# Reading a minibinder's interface with a RelE/ParE toxin

The target is a type II toxin-antitoxin system RelE/ParE family toxin from Aquidulcibacter, and the binder is a 63-residue miniprotein.

Target sequence: MKLSWTHQAFGDREAILDHIARDNAIAAVETDDLIVAAVENLLVFPMMGRLGRVAGTRELVVAKSDYIVAYRLADQHQEVVILCVIHGAQQWPEMME

Starting binder: MTFREKLEAMSRQMLEKGVPESRIVSVLARFVLVLGPREPEWAGVTDEELAELVREVRRRMAQ

A model of the two together, with the target as the first chain:
């Protein structure tokens, strides 16, 4: 299983780290750890994310954080491509019942 | 602000909170890993080199 980060996704990761570090460098690293752990779980369970807002994508909520990883599967599901990392305030509405 | 100045500012922040040097170094190493590819002078920096940066910051805070 191969993992890659798009330019956008890596930039999101950098921006998150920088933003949090202005006030708390330790919290910034802890948040990055959670994001990395979630992404690594996709290498074991590539379909665990929900179907994403954009056709052909999936989204995984990063546990214990306010972030969501958007990704796609490529190369006959031999590759996980991280498309972006977004703040949970942009979460899609859940369907009632 | 240069990347070195950013690392120094984070070191000062953590030193003021009483964070042990080894923990500070691990935090800085993560920043170098993620942000450092845009900074060629930091490519290949070692934990020992980061520890010396932290000690220099500590010395300046004591002045």
């Amino acid at each position: 299983m191969k993992l890659s980060w798009t330019h956008q996704a890596f930039g999101d990761r950098e921006a998150i780290l920088d933003h949090i570090a202005r006030d708390n460098a330790i919290a910034a690293v802890e948040t990055d750890d959670l994001i990395v752990a979630a992404v690594e779980n996709l290498l074991v369970f590539p379909m665990m994310g929900r179907l994403g807002r954009v056709a052909g994508t999936r989204e995984l909520v990063v546990a214990k954080s306010d972030y969501i990883v958007a990704y796609r599967l490529a190369d006959q599901h031999q590759e996980v491509v991280i498309l972006c990392v977004i703040h949970g305030a942009q979460q899609w509405p859940e369907m009632m019942e | 602000m240069t990347f070195r100045e950013k690392l120094e500012a984070m070191s000062r922040q953590m030193l003021e909170k009483g964070v042990p040097e080894s923990r500070i170094v691990s935090v800085l190493a993560r920043f170098v890993l993620v942000l450092g590819p845009r900074e060629p002078e930091w490519a290949g920096v070692t934990d020992e080199e980061l520890a010396e940066l932290v000690r220099e910051v500590r010395r300046r805070m004591a002045q």

Every structure and every effect on binding described here is computed, not measured. Target residues are labelled as such; all others are the binder's.

The starting design sets its first two helices against a mostly helical surface. From helix 1, Met10 and Met14 rest on target Ala25, Gln13 hydrogen-bonds to that residue's backbone, and Lys6 pairs with target Asp18. Met14 and loop residue Val19 touch target Ile26.

From helix 2, Val27, Phe31 and Val34 cover a strip that includes target Leu17, Ala21, Ala25 and Val29. Arg30 forms salt bridges with target Asp32 and Asp33, and Arg23 with target Glu30. Leu35 packs against target Glu14, which also pairs with Arg38 in the following loop.

## Helix 2 and its neighbours

Problem: Is V27I/R30Y bad news for predicted binding?

Solution: Yes, very bad news. Val27 fits against target Ala25 and Val29, while Arg30 reaches target Asp32 and Asp33, but the variant cannot be placed reliably. Tyrosine lacks the charge for those salt bridges and isoleucine adds bulk, so either could be responsible.

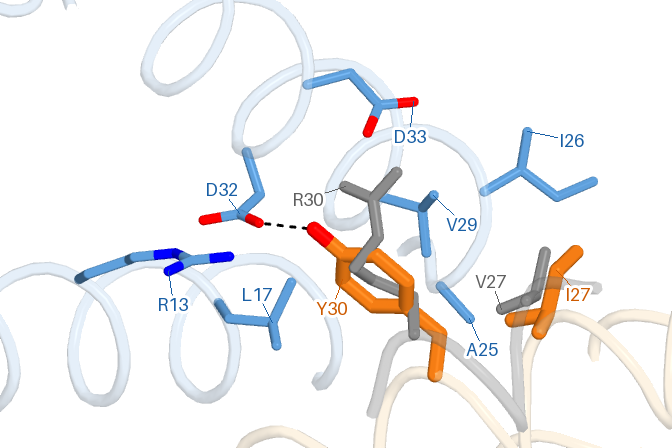
V27I/R30Y near target Ala25, Val29, Asp32 and Asp33, with old side chains gray, new ones orange and target residues blue. The close-ups each come from a single predicted structure, whose polar contacts are dashed; the description keeps to bonds found in a majority of the models.

Problem: Is F31I/V34H predicted to gain affinity?

Solution: No, computed affinity falls. Phe31 spans target Leu17, Ala21 and Val29, whereas Ile31 reaches only Val29. His34 trades valine's packing on target Phe10, Arg13, Glu14 and Leu17 for hydrogen bonds to target Arg13 and Asp32 and contact with target Val36. Arg38 picks up target Phe10, but Arg30 loses target Asp32. The new bonds apparently do not repay these losses.

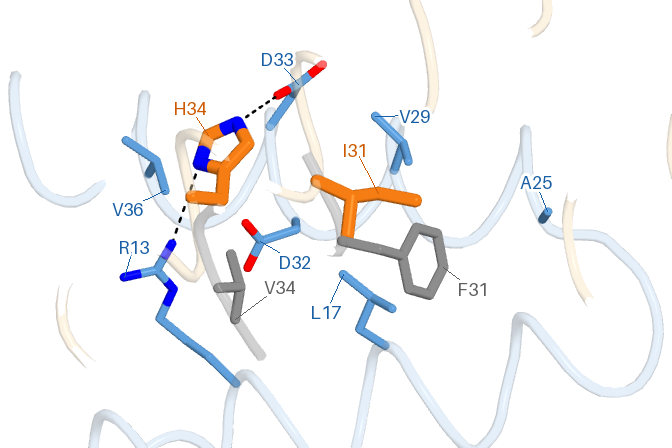
F31I/V34H beside target Arg13, Leu17, Val29 and Asp32.

Problem: Does K6I/F31W/L35N/R38Q enhance modelled binding?

Solution: No, it sharply reduces it, leaving no dependable binding pose. The substitutions remove the charges that pair with target Asp18 and Glu14, enlarge the ring at 31 and make position 35 polar. Their effects cannot be separated.

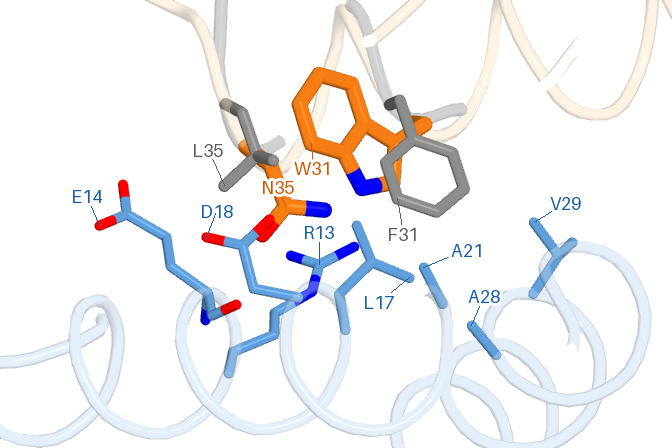
F31W and L35N laid onto the earlier pose, near target Glu14, Leu17, Ala21 and Val29.

## Helix 1 and the polar contacts

Problem: What is the computed verdict on Q13G/K17W?

Solution: Strongly detrimental, and the binder's position becomes uncertain. Glycine cannot make Gln13's side-chain hydrogen bond to the target Ala25 backbone, and it tends to weaken helices. Tryptophan puts a large ring where Lys17 only grazes target Asp23 and Asn24.

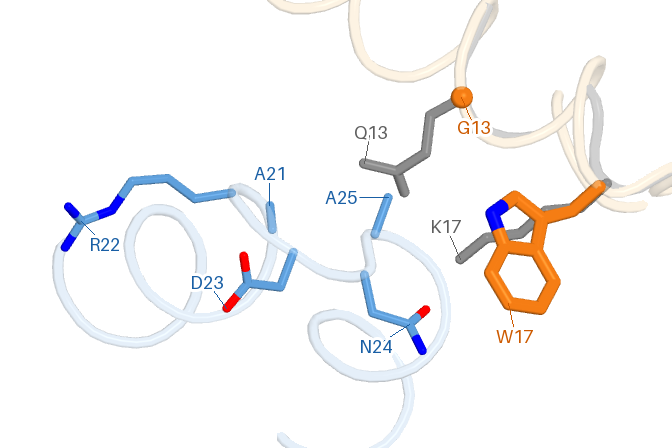
Q13G/K17W beside target Asp23, Asn24 and Ala25.

Problem: Is K6I/Q13L/F31R/V34I predicted to bind better than the best design so far, worse, or the same?

Solution: Much worse, with no trustworthy placement. The side chains that bond to target Asp18 and Ala25 become nonpolar, and position 34 grows. Arginine at 31 also brings a charge to the hydrophobic patch around target Leu17, which is plausibly costly.

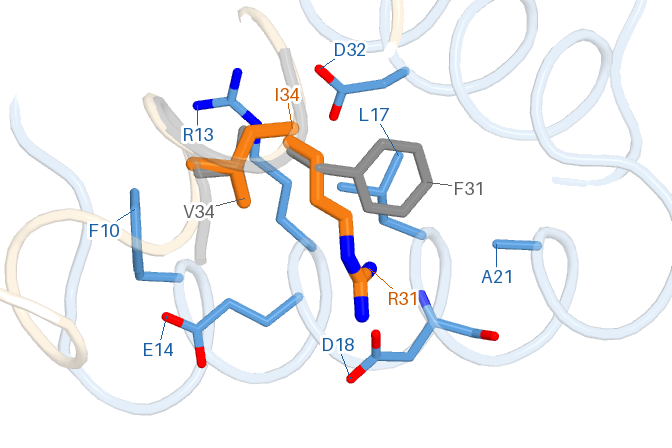
F31R and V34I laid onto the earlier pose, near target Arg13, Leu17 and Ala21.

Problem: Should I prioritize R38K when choosing binders to make?

Solution: There is no particular reason to, as predicted binding is about the same. Lysine keeps the positive charge and the salt bridge to target Glu14. The starting design remains the reference.

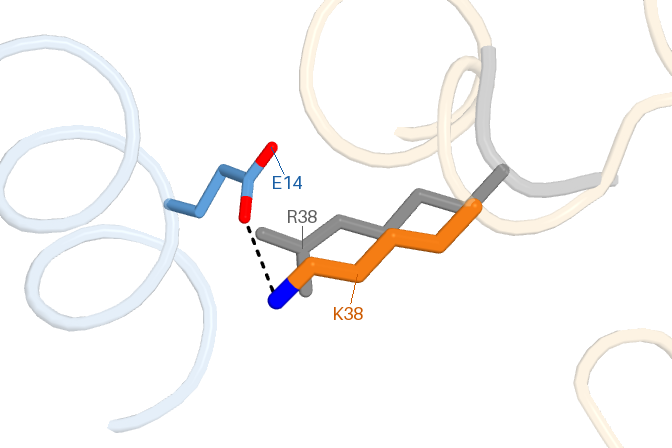
R38K next to target Glu14.

Problem: Would M10Q/V27T/R30E/L35Q be bad news for binding?

Solution: Yes, the prediction is far poorer and settles on no clear pose. Hydrophobic side chains facing target Ala25, Val29 and Glu14 turn polar. Glu30 also reverses the charge beside target Asp32 and Asp33, probably replacing attraction with repulsion.

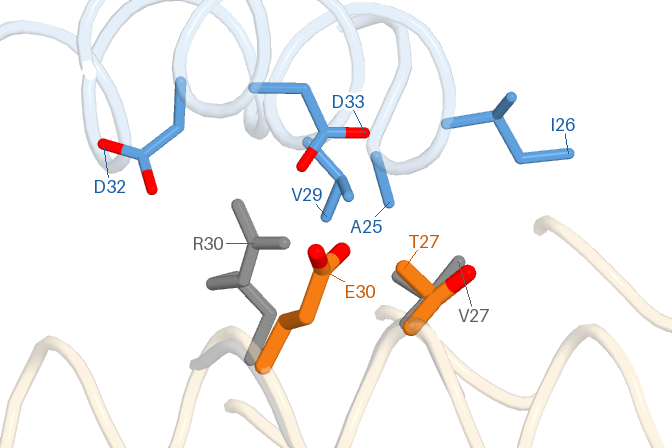
V27T and R30E laid onto the earlier pose, near target Val29, Asp32 and Asp33.

## The loop and surrounding positions

Problem: Is A29R/P40K a gain-of-affinity pair?

Solution: Yes, predicted affinity improves, and both substitutions are carried forward. Neither position, in helix 2 or the loop, holds a steady target contact before or after. Elsewhere, Leu35 gains target Asp18, Val34 loses target Arg13, and the Arg38 salt bridge drops out. These shifts do not explain the gain.

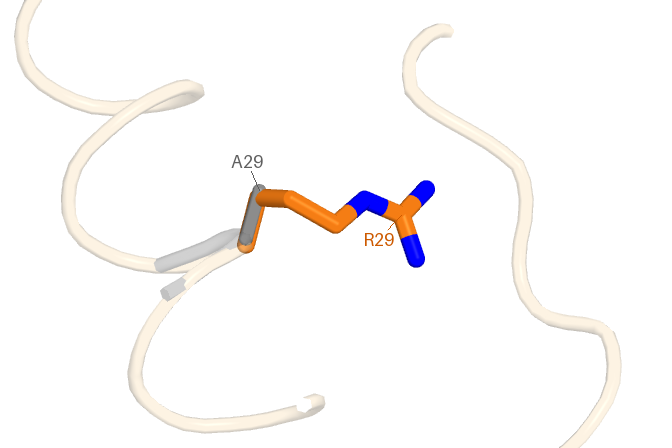
A29R, with no target residue close enough to draw.

Problem: Does M10A enhance binding in the prediction?

Solution: Yes, and it joins the best design so far. Met10 packs against target Ala25, which Ala10 scarcely reaches. However, Phe31 now contacts target Ala25, and Val34 regains target Arg13. Trimming the long side chain may let helix 2 settle more snugly.

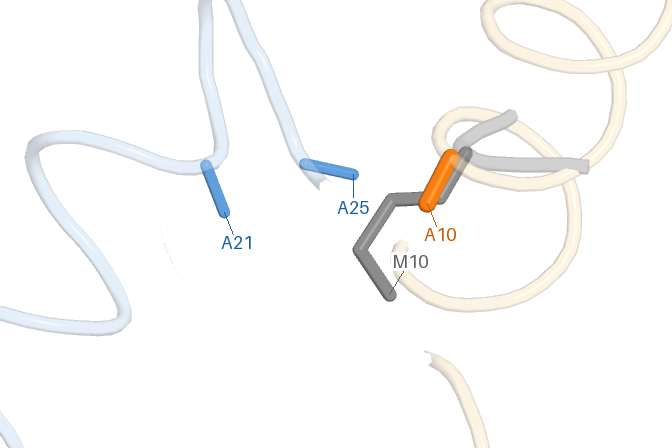
M10A beside target Ala21 and Ala25.

Problem: What is the verdict on L33E/R38G/L53F/R60E?

Solution: Beneficial for predicted binding, so all four are kept. Position 33 only brushes target Phe10 as either residue, and positions 53 and 60, in helix 3, make no lasting target contact. Gly38 gives up the salt bridge to target Glu14, which had reappeared, and Leu35 loses target Asp18. The contacts do not account for the improvement, and no single substitution can be credited.

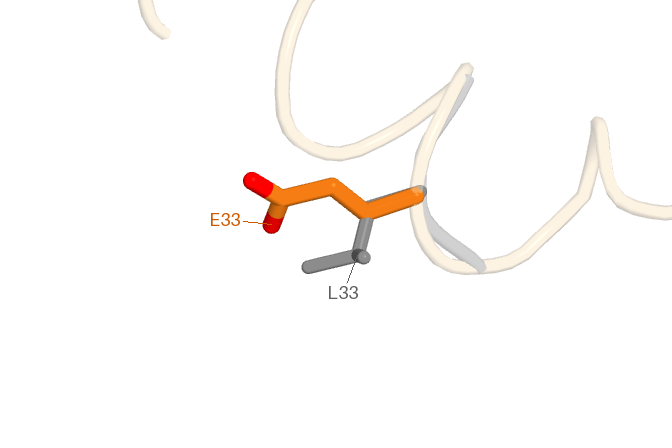
L33E, with no target residue close enough to draw.

## The hydrophobic strip and helix 3

Problem: Is F31L better than the best design so far, worse, or the same?

Solution: Worse, by the computed comparison. Phe31 covers target Leu17, Ala21, Ala25 and Val29, while leucine keeps only Leu17. Leu35 regains target Asp18, evidently without compensating. This isolated substitution suggests that being hydrophobic is not enough here: the ring's breadth matters too.

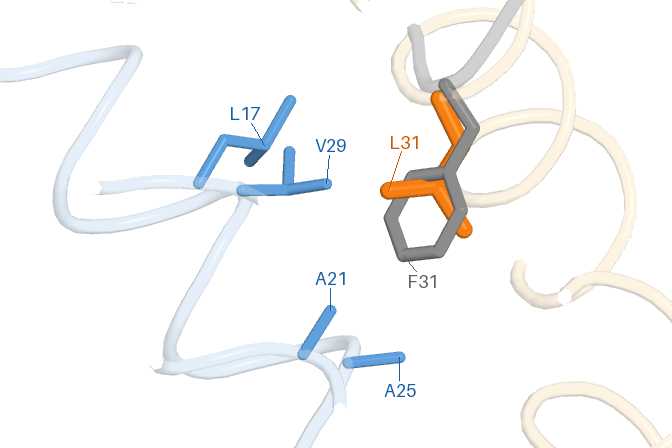
F31L among target Leu17, Ala21, Ala25 and Val29.

Problem: Does E56Q deserve priority?

Solution: Not particularly; expected binding hardly changes, and it is not kept. Neither glutamate nor glutamine at this helix 3 position engages the target steadily.

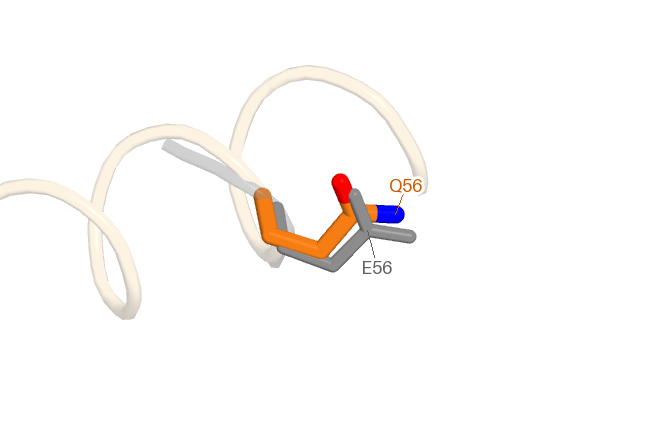
E56Q, with no target residue close enough to draw.

Problem: May I ask whether A10H/R23K/R30Y/F31K is bad news for modelled binding?

Solution: Yes, severely so, and no convincing complex emerges. Tyr30 removes the charge facing the target's aspartates, while Lys31 introduces one over the hydrophobic strip. His10 restores bulk near target Ala25. R23K looks milder, since Arg23 by now only skims target Ile26 and Glu30.

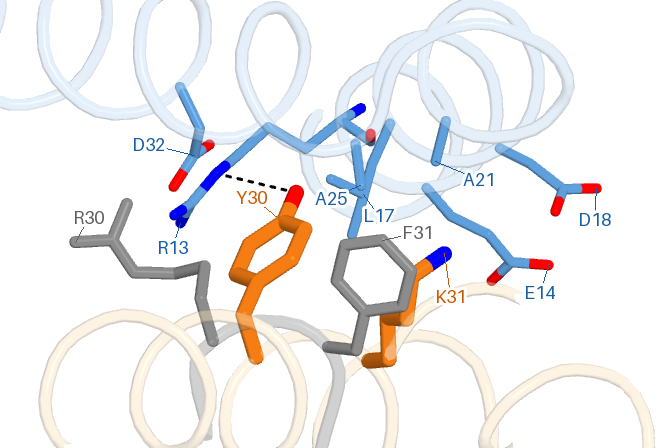
R30Y and F31K near target Leu17, Ala21, Ala25 and Asp32.

Problem: Does M14L/R23Y/R30L/L35G gain affinity?

Solution: No, predicted affinity drops steeply and the pose is unresolved. Leu30 cannot form salt bridges, and Gly35 removes the side chain lying on target Glu14 and Leu17. Positions 14 and 23 also change shape beside target Ile26. The loss persists even with Phe31 intact.

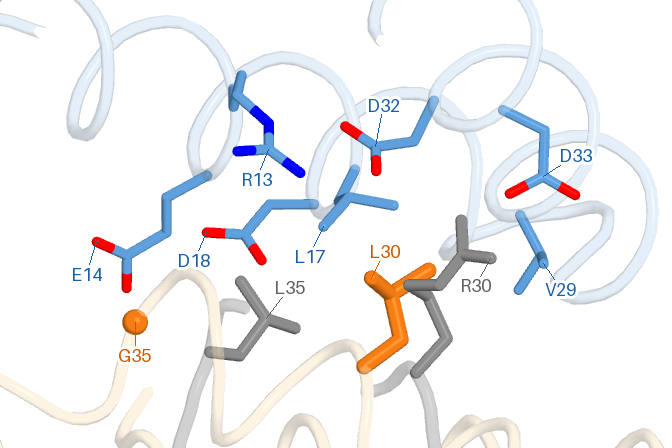
R30L and L35G near target Glu14, Leu17, Asp32 and Asp33.

Problem: Does K17R/F31L/V34T/L35M enhance computed binding?

Solution: No, it reduces it greatly. Arg17 turns a glancing contact into hydrogen bonds with target Asn24 and the target Asp23 backbone, and Met35 swaps target Glu14 for Asp18. But Leu31 and Thr34 each retain only target Leu17, and Val27 loses target Val29. Polar gains at the edge seem unable to offset thinner central packing.

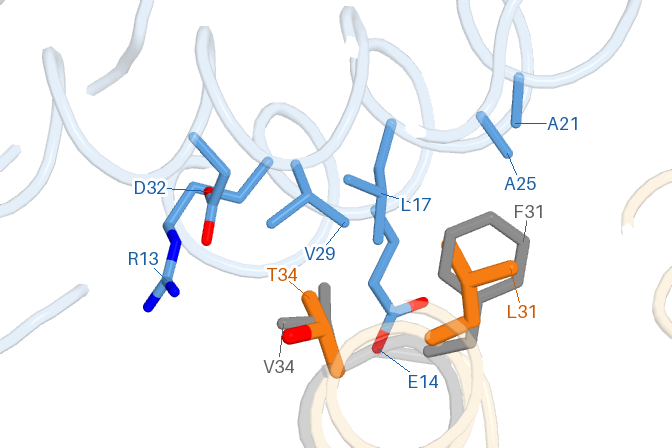
F31L and V34T near target Arg13, Leu17, Ala21 and Val29.

Problem: And the verdict on Q13F/M14L/R30L/F31N?

Solution: Highly detrimental to predicted binding, with no reliable docking. In the best design so far, Gln13 hydrogen-bonds to the backbone of target Ala21 and Ala25, which a phenylalanine side chain cannot do. Arg30's charge and Phe31's ring disappear too, so little can be inferred about M14L.

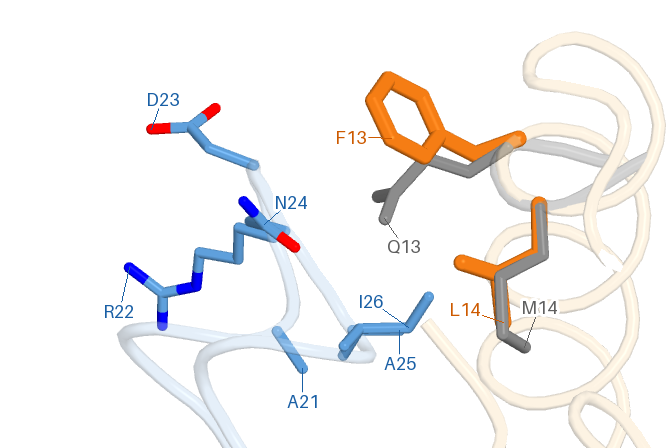
Q13F and M14L laid onto the earlier pose, near target Ala21, Asn24, Ala25 and Ile26.

## Around the target's Asn24 loop

Problem: Is E16A predicted to be better, worse, or the same?

Solution: About the same, so Glu16 stays. This helix 1 position has no persistent target contact with either side chain.

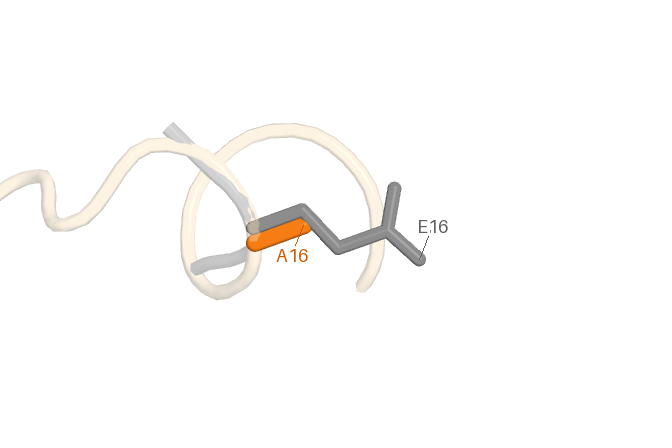
E16A, with no target residue close enough to draw.

Problem: Should I put Q13I/F31S high on my list?

Solution: No, deprioritize it; modelled binding falls a long way and the binder has no well-defined position. Isoleucine cannot reproduce Gln13's hydrogen bonds, and small, polar serine would leave much of the strip around target Leu17 and Val29 uncovered.

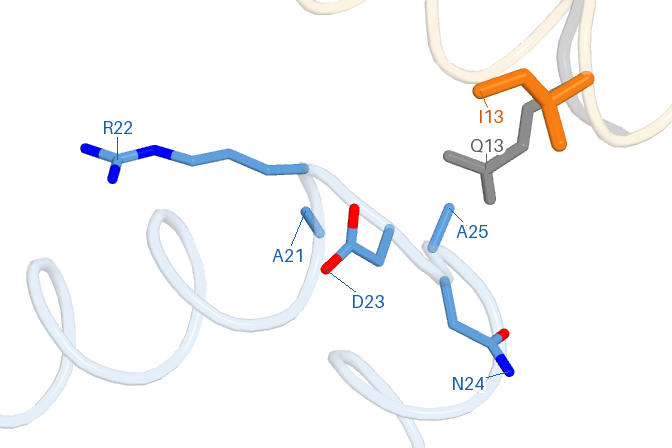
Q13I laid onto the earlier pose, near target Ala21, Asn24 and Ala25.

Problem: Is S22A/R23Q bad news for predicted binding?

Solution: No, it is neither good nor bad, and it is not adopted. Position 22 stays out of steady contact. Gln23 still brushes target Ile26, and losing arginine's faint contact with target Glu30 appears to cost little.

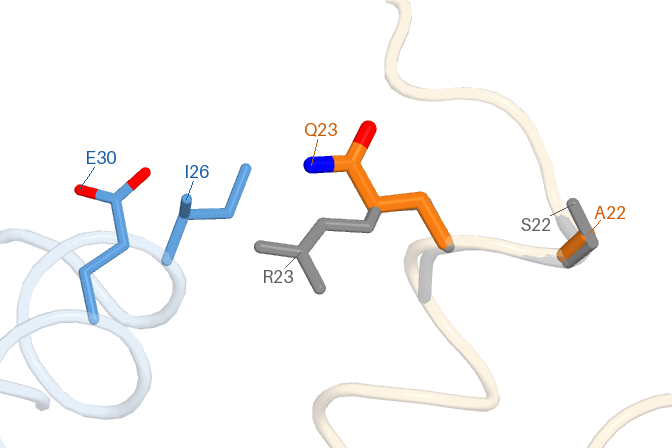
S22A/R23Q near target Ile26 and Glu30.

## What the target wants

The best design overall carries M10A/A29R/L33E/R38G/P40K/L53F/R60E. It is predicted to bind far better than the start, with a confidently modelled interface.

Final binder: MTFREKLEAASRQMLEKGVPESRIVSVLRRFVEVLGPGEKEWAGVTDEELAEFVREVRREMAQ

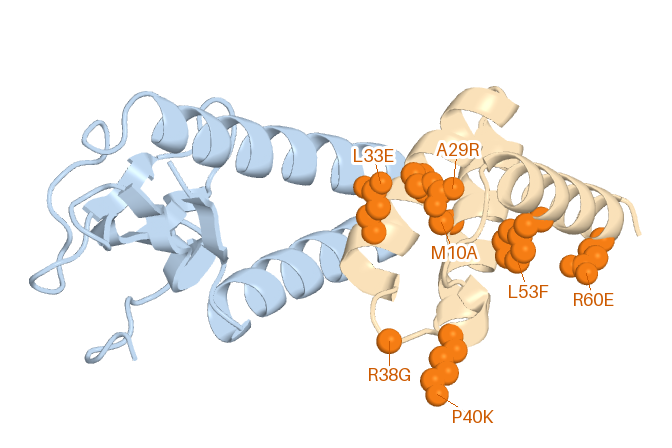
The final complex, with the target pale blue, the binder pale orange and side chains that differ from the start as orange spheres.

The predictions favor a hydrophobic helix 2 face over target Leu17, Ala21, Ala25 and Val29. Phenylalanine at 31 has the clearest support, since even leucine alone does worse. Val27, Val34 and Leu35 flank it, Met14 and Val19 cover target Ile26, and small alanine is preferred to methionine at 10.

Around this packing, they favor arginine at 30 for target Asp32 and Asp33, glutamine at 13 for the target backbone, and lysine at 6 for target Asp18. Every design that replaces one of these fares far worse, though always with other substitutions present, so their individual importance is an inference.

Positions 16, 22, 23 and 56 tolerate the substitutions tried, and the salt bridge from 38 appears dispensable. Most retained substitutions lie outside the main contacts, where their benefit is unexplained. The predictions argue against shrinking the ring at 31, putting polar or charged groups on the hydrophobic strip, removing or reversing the charge at 30, and trading central packing for extra hydrogen bonds.